Side-chain replacements in a minibinder against RimM

The target is the PRC barrel domain of ribosome maturation factor RimM from Frankia casuarinae.

Target sequence: VEMWWDRDLVGLRAVTTAGMLLGHVTDIIHSPAGDLLAIGGPDGGEHLVPFVRDIVPTVDPPAGRIVVDPPPGL

Starting binder: PSRTELLIRAFIAMAKYLLSRANKEDAKIAAEIKKDLNELEKKFKDFQKRPLSKKEKKEFTKEFAKIILRADKLANQ

Predicted starting complex, target first:
């Protein structure tokens, strides 16, 4: 069973599959519907993305990075 | 967009992901849930032509959460 603690994820750089910097993980939202990553952008924008493999294909805490592939509208 | 609207967009994406992973045996049930999701999403987009009230935000959050629970139950049975 894969398990990531909030402290392992908060602070990681979030980049898209195209190489664009979205920002950094600021929080994990634990909901009955599933976990969401909150990503705070450099301009103060916020992204909420589902923490599922198709949308977050790479989680690399040693590299300080996650890779996201958000569908349109996120 | 408000934090609630960001949350609802994330819920829509989560529901679509869960439904895309349904077993072939459950395709009919998954299609029924997807139809309900698409109708609710269309209504949500139409309501967003103007700022949502607090009551509307709460109702949409509740309705999308119900769809996610149906999709999750199907994916994890």
């Amino acid at each position: 069973v894969e398990m990531w603690w909030d402290r392992d994820l908060v602070g990681l750089r979030a980049v898209t599959t195209a190489g664009m910097l979205l920002g950094h993980v600021t929080d994990i939202i634990h909901s009955p519907a599933g976990d969401l990553l909150a990503i705070g952008g450099p301009d103060g924008g916020e992204h909420l993305v589902p923490f599922v493999r198709d949308i977050v294909p790479t989680v690399d805490p040693p590299a300080g990075r996650i890779v996201v592939d958000p569908p349109p509208g996120l | 967009p408000s934090r609630t609207e960001l949350l609802i967009r994330a819920f829509i994406a989560m529901a679509k992901y869960l439904l895309s992973r349904a077993n072939k045996e459950d395709a009919k049930i998954a299609a029924e849930i997807k139809k309900d999701l698409n109708e609710l999403e269309k209504k949500f987009k139409d309501f967003q032509k103007r700022p949502l009230s607090k009551k509307e935000k709460k109702e949409f959050t509740k309705e999308f959460a119900k769809i996610i629970l149906r999709a999750d139950k199907l994916a994890n049975q």

All structures and effects on binding described here are computed rather than measured, and reflect how a structure prediction model judges the interface.

Trial 1. R9N+M14D changes the binder's first helix, where R9 grazes target G73 and L74, and M14 rests on target A33, G34 and P50. The result is a large predicted loss, so the starting design remains the parent, the best design so far. The variant cannot be placed reliably. Burying aspartate against a nonpolar patch is probably costly, though R9N may contribute.

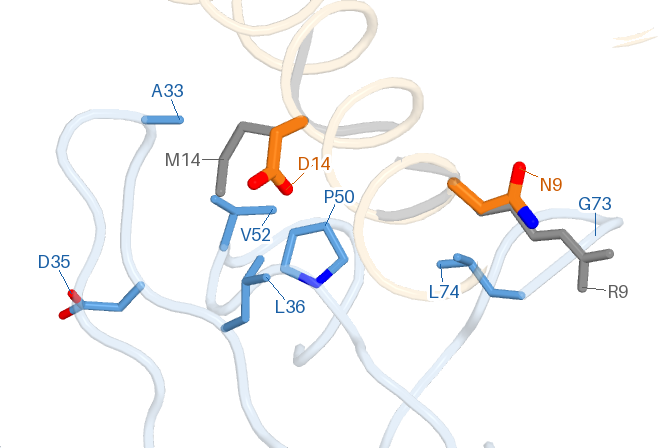
M14D and R9N laid onto the parent's pose near target A33, L36, P50 and L74, with old side chains gray, new ones orange and target residues blue. Each close-up shows one of several predicted models, with close polar atoms joined by dashes; the text counts only contacts that most of the models share.

Trial 2. In L6W+R21N, binder L6 lies against target E46 and L48, while R21, farther along helix 1, has no consistent partner. Predicted binding is much weaker, and the pair is dropped. No dependable pose emerges. Tryptophan may be too bulky for the leucine's place, but its effect is not isolated.

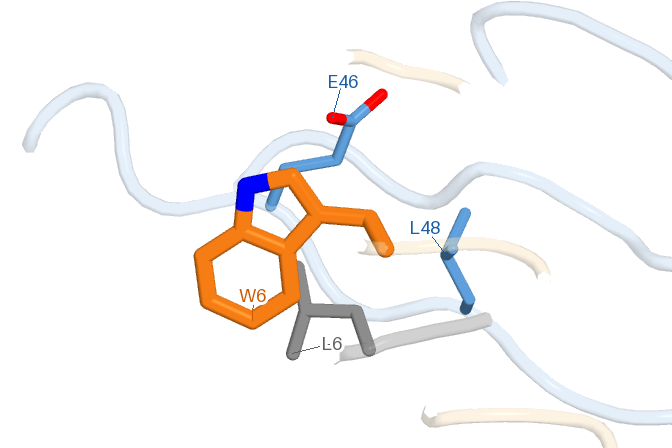
L6W beside target E46 and L48.

Trial 3. L7R+M14Y replaces a leucine that brushes target L36 and L48, and the methionine over target A33, G34 and P50. The variant comes out far behind in the prediction, and the parent stays. With no trustworthy pose, contacts cannot explain why this parent tolerates the pair so poorly.

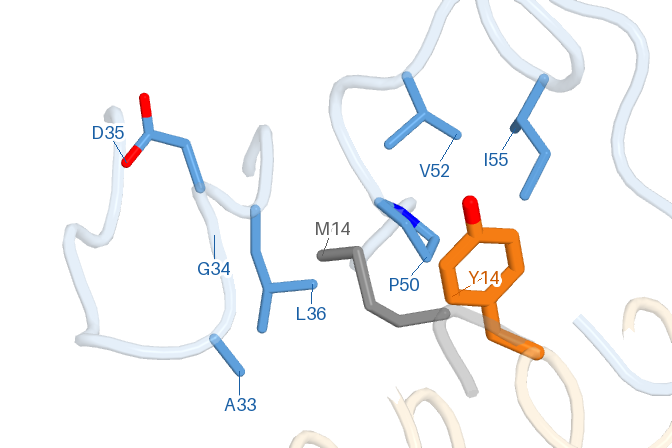
M14Y among target A33, G34, L36, P50, V52 and I55.

Trial 4. F11I+A65E alters binder F11, in light contact with target S31 and L36, and A65 on helix 3, which has no stable contact. This is a predicted gain, and the variant becomes the parent. Neither new side chain steadily engages the target, but binder D72 now meets target A33. The benefit may be indirect, perhaps through how helix 3 settles, and cannot be assigned to either replacement.

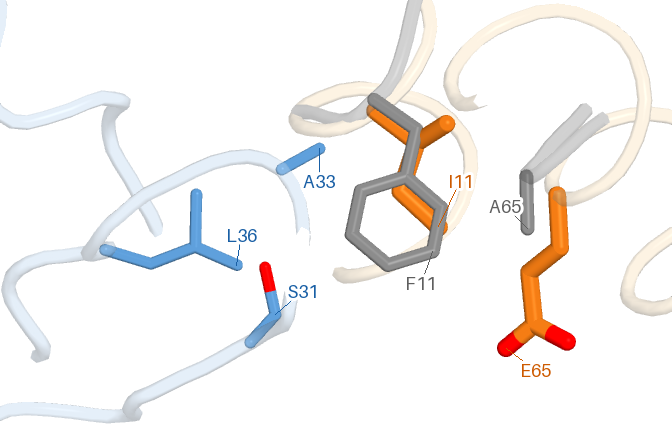
F11I and A65E with target S31, A33 and L36.

Trial 5. R9P puts proline into helix 1, where arginine skims target G73 and L74. Predicted binding is weaker, so R9 stays. Proline keeps those faint contacts, but binder A13 loses target L74, and binder R3 trades packing on target E46 for I29 and a salt bridge to D27. Proline lacks the backbone hydrogen that helical hydrogen bonds require, so it probably distorts the helix.

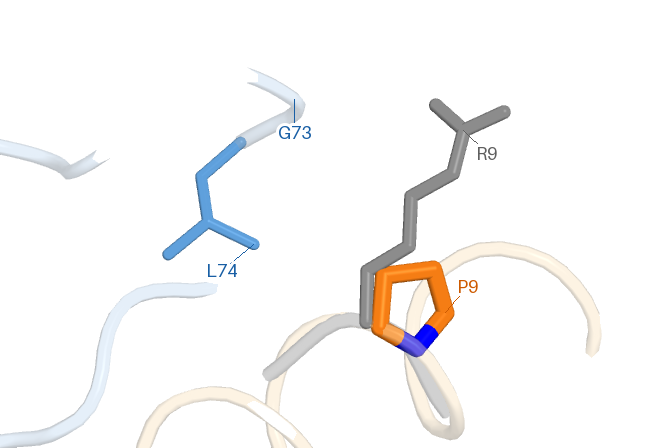
R9P next to target G73 and L74.

Trial 6. L7E+L18F replaces two lightly engaged leucines on helix 1, L7 near target L36 and L48, and L18 near target A33. A large predicted loss leaves the parent in place. The binder shifts, with F18 against A33 and E7 just reaching target I29. Binder R3 leaves target E46 for D27, binder R9 takes up E46 and L48, and binder L6 loses L48. Glutamate may be unwelcome near the acidic target D27, though F18 could also be responsible.

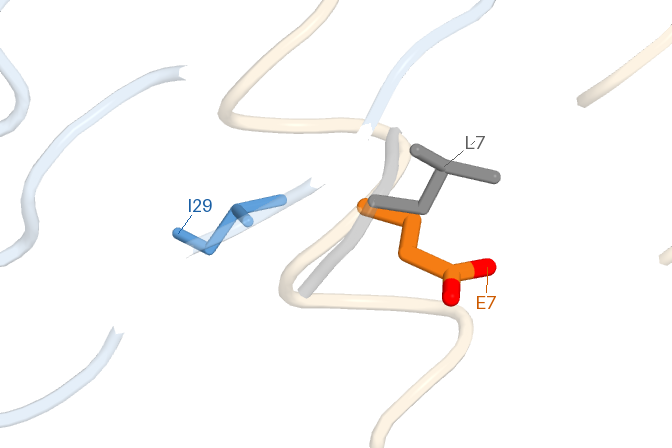
L7E near target I29, with the parent laid onto the new pose.

Trial 7. R3E+Y17M acts on both ends of helix 1: R3 forms a salt bridge with target E46, and Y17 leans on target V52 and D54. The variant is a far poorer predicted binder and is set aside. Its placement is uncertain. Charge reversal could repel E46, and methionine lacks tyrosine's broad ring and hydroxyl; either may matter.

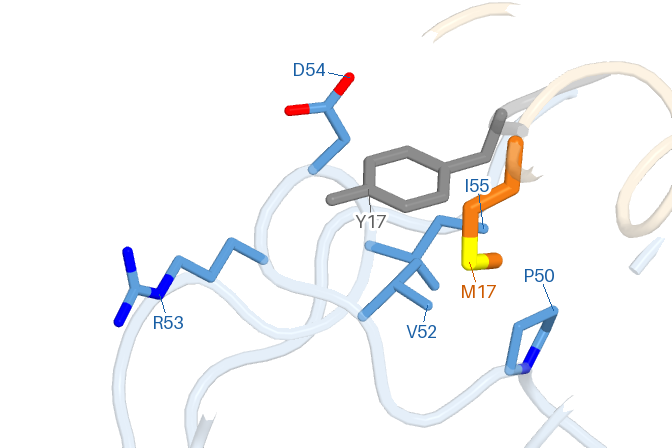
Y17M laid onto the parent's pose beside target P50, V52, D54 and I55.

Trial 8. I11Y+L69I changes binder I11, which has no regular target partner, and L69 on helix 3, which only grazes target P32. The variant comes out ahead in the prediction and is the new parent. Y11 packs against target S31 and L36, and I69 against P32. Tyrosine's reach and isoleucine's different branching plausibly fill gaps, although their contributions cannot be separated.

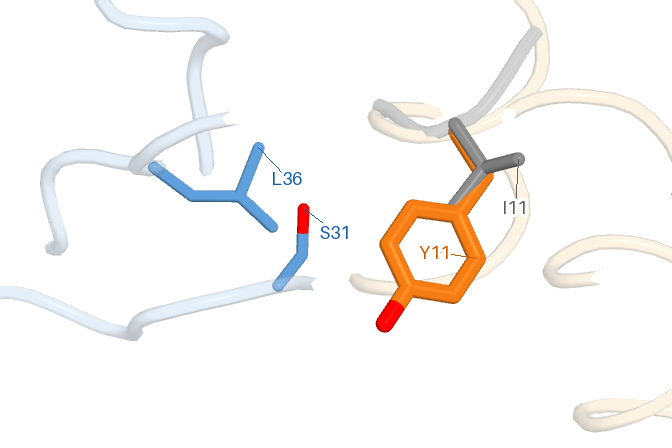
I11Y with target S31 and L36.

Trial 9. R3M+L6F replaces the arginine paired with target E46 and the leucine lying on target E46 and L48. Predicted binding is far weaker, and neither replacement is kept. No reliable pose is found. Losing the charge pair, crowding the target strand with a rigid ring, or both could be the cause.

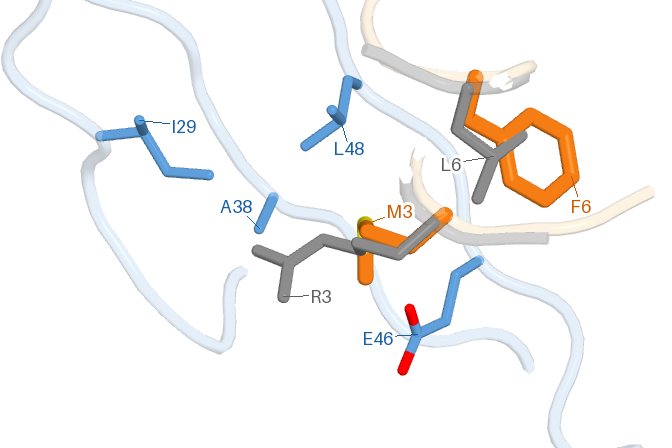
R3M and L6F facing target I29, A38, E46 and L48.

Trial 10. R9A+R21Y exchanges two binder arginines with only glancing contacts, R9 at target G73 and L74, and R21 at target D54. The outcome is a predicted loss, so both arginines remain. A9 keeps the same faint contacts and Y21 hydrogen-bonds to D54, but binder Y11 loses target L36. That lost packing, or less positive charge facing an acidic target, may outweigh the new bond.

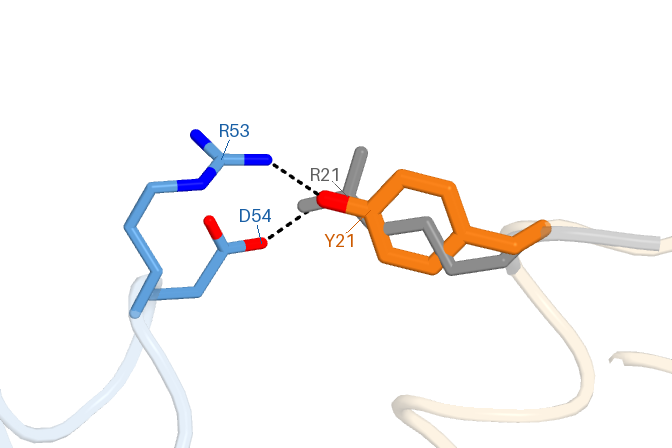
R21Y beside target R53 and D54.

Trial 11. L6M+R9Q returns to binder L6, seated on target E46 and L48, and R9, at the fringe of target G73 and L74. The variant falls far behind the parent in the prediction and is dropped. Both new residues keep the old contacts. Binder A10 gains target P50 and binder M14 gains target L36, while binder A13 loses target L74. These modest changes do not explain so large an effect.

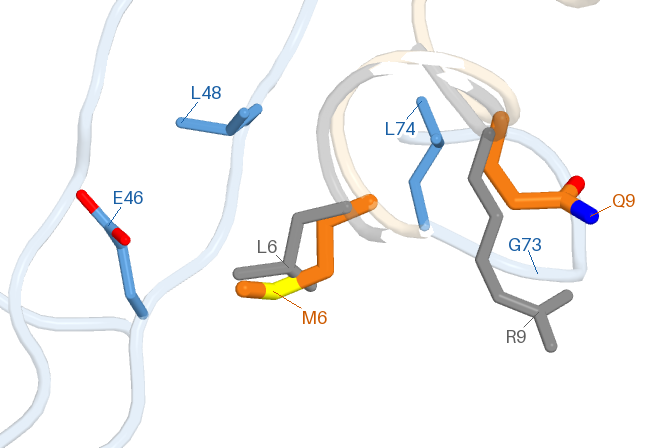
L6M and R9Q with target E46, L48, G73 and L74.

Trial 12. L7R alone replaces a leucine that now rests against target L48. The variant is a better predicted binder and becomes the parent. The pose shifts, bringing binder R7 and L6 onto target I29. Binder R3 and L6 leave target E46, R3 pairs with target D27, and binder R9 takes over the E46 salt bridge. Arginine probably suits this spot because its long stem can pack while its charge complements the acidic surroundings. The same replacement was part of the large predicted loss in trial 3, so a pair's result need not hold for each member.

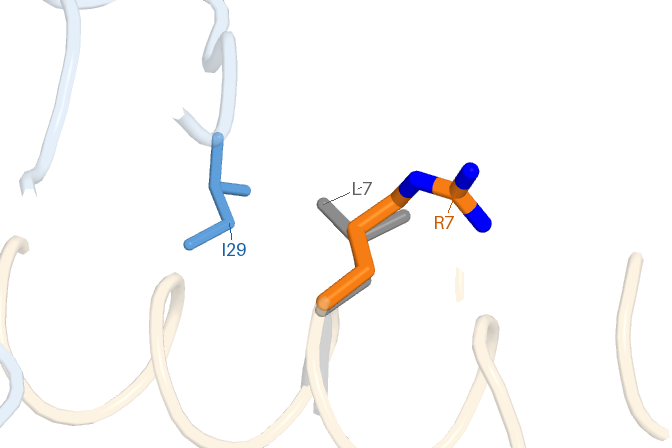
L7R at target I29, with the previous binder laid onto the new pose.

Trial 13. Y11H changes a tyrosine that lies against target S31 and hydrogen-bonds to the backbone of target H30. Predicted binding is weaker, and Y11 is retained. Histidine still meets S31 but makes no such bond. The shorter side chain probably cannot reach that backbone, and it offers less surface for packing.

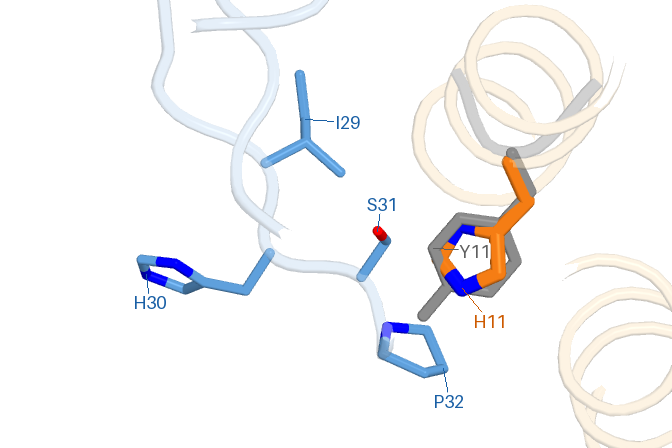
Y11H alongside target I29, H30, S31 and P32.

Trial 14. R21Y+D72F replaces binder R21, now in a salt bridge with target D54, and D72 on helix 3, which sits against target A33. The predicted loss is large, and the parent stands. Y21 hydrogen-bonds to D54, while F72 finds no lasting contact. The pose shifts: binder R3 returns to target E46, binder R9 loses its bridge there, and binder L6 and R7 leave target I29. Both variants containing R21Y fall behind, which suggests that the charge is useful, but neither isolates it.

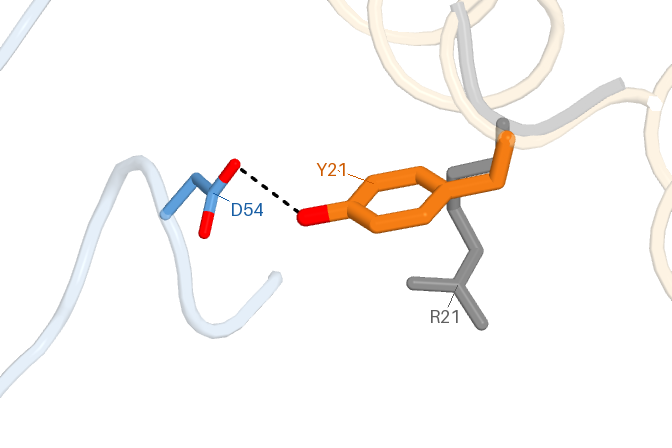
R21Y at target D54, with the parent laid onto the new pose.

Trial 15. E65Y puts a ring on helix 3 where glutamate lies against target P32. Predicted binding is about the same, and the parent keeps E65. Y65 also rests on P32, so either side chain seems able to cover the proline. Binder A10 loses target L48, and binder Y11 gives up its bond to target H30 while gaining P32. The added packing may compensate for these losses.

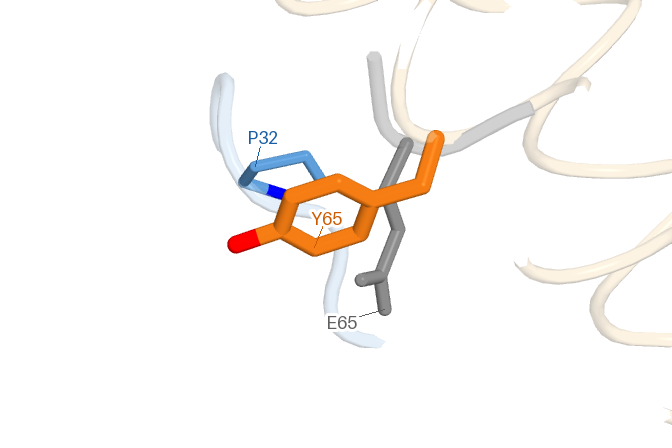
E65Y beside target P32.

Trial 16. M14Y alone replaces the methionine spanning target A33, G34, L36 and P50. The variant comes out roughly level in the prediction, so M14 stays. In a shifted pose, Y14 covers target P50, V52 and I55. Binder R3 takes the target E46 bridge from binder R9, and binder L6 and A10 lose target I29. One nonpolar contact surface apparently substitutes for another. This variant contains both replacements from trial 3, so their effect seems to depend on the intervening changes at positions 11, 65 and 69.

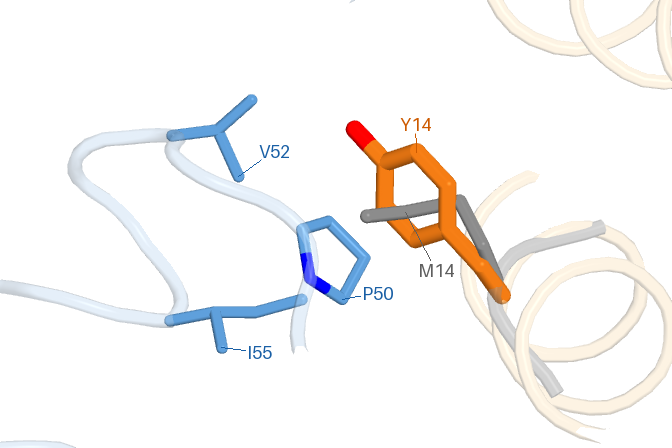
M14Y with target P50, V52 and I55, the parent laid onto the new pose.

The best design is the variant from trial 12. It carries L7R+F11Y+A65E+L69I relative to the start and is a far better predicted binder, with a confidently modelled interface.

Final binder: PSRTELRIRAYIAMAKYLLSRANKEDAKIAAEIKKDLNELEKKFKDFQKRPLSKKEKKEFTKEFEKIIIRADKLANQ

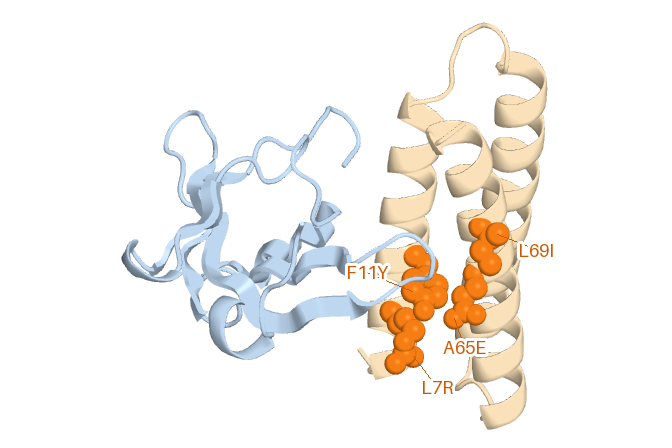
The final complex, with the target pale blue, the binder pale orange and side chains that differ from the start as orange spheres.

Against this target, the predictions favor a first helix with a nonpolar middle and positive charge toward both ends. Binder R3, R9 and R21 pair with target D27, E46 and D54, respectively. Between them, binder L6 and the small A10 cover the strand surface formed by target I29, L36 and L48. Binder Y17 lies across target P50, V52, I55 and L74 and hydrogen-bonds to D54.

Single replacements give the clearest guidance: arginine over leucine at binder position 7, beside target I29, and tyrosine over histidine at 11, beside target H30 and S31. In the final design, position 14 accepts methionine or tyrosine. On helix 3, binder E65, I68, I69 and D72 cover the target's P32 and A33 loop, with glutamate or tyrosine serving about equally at 65.

The predictions disfavor proline at binder position 9. On the less certain evidence of paired replacements, they also disfavor acidic residues at 3, 7 or 14, aromatic rings or methionine at 6, methionine at 17, phenylalanine at 72, and removal of the arginines that face the target's acidic side chains.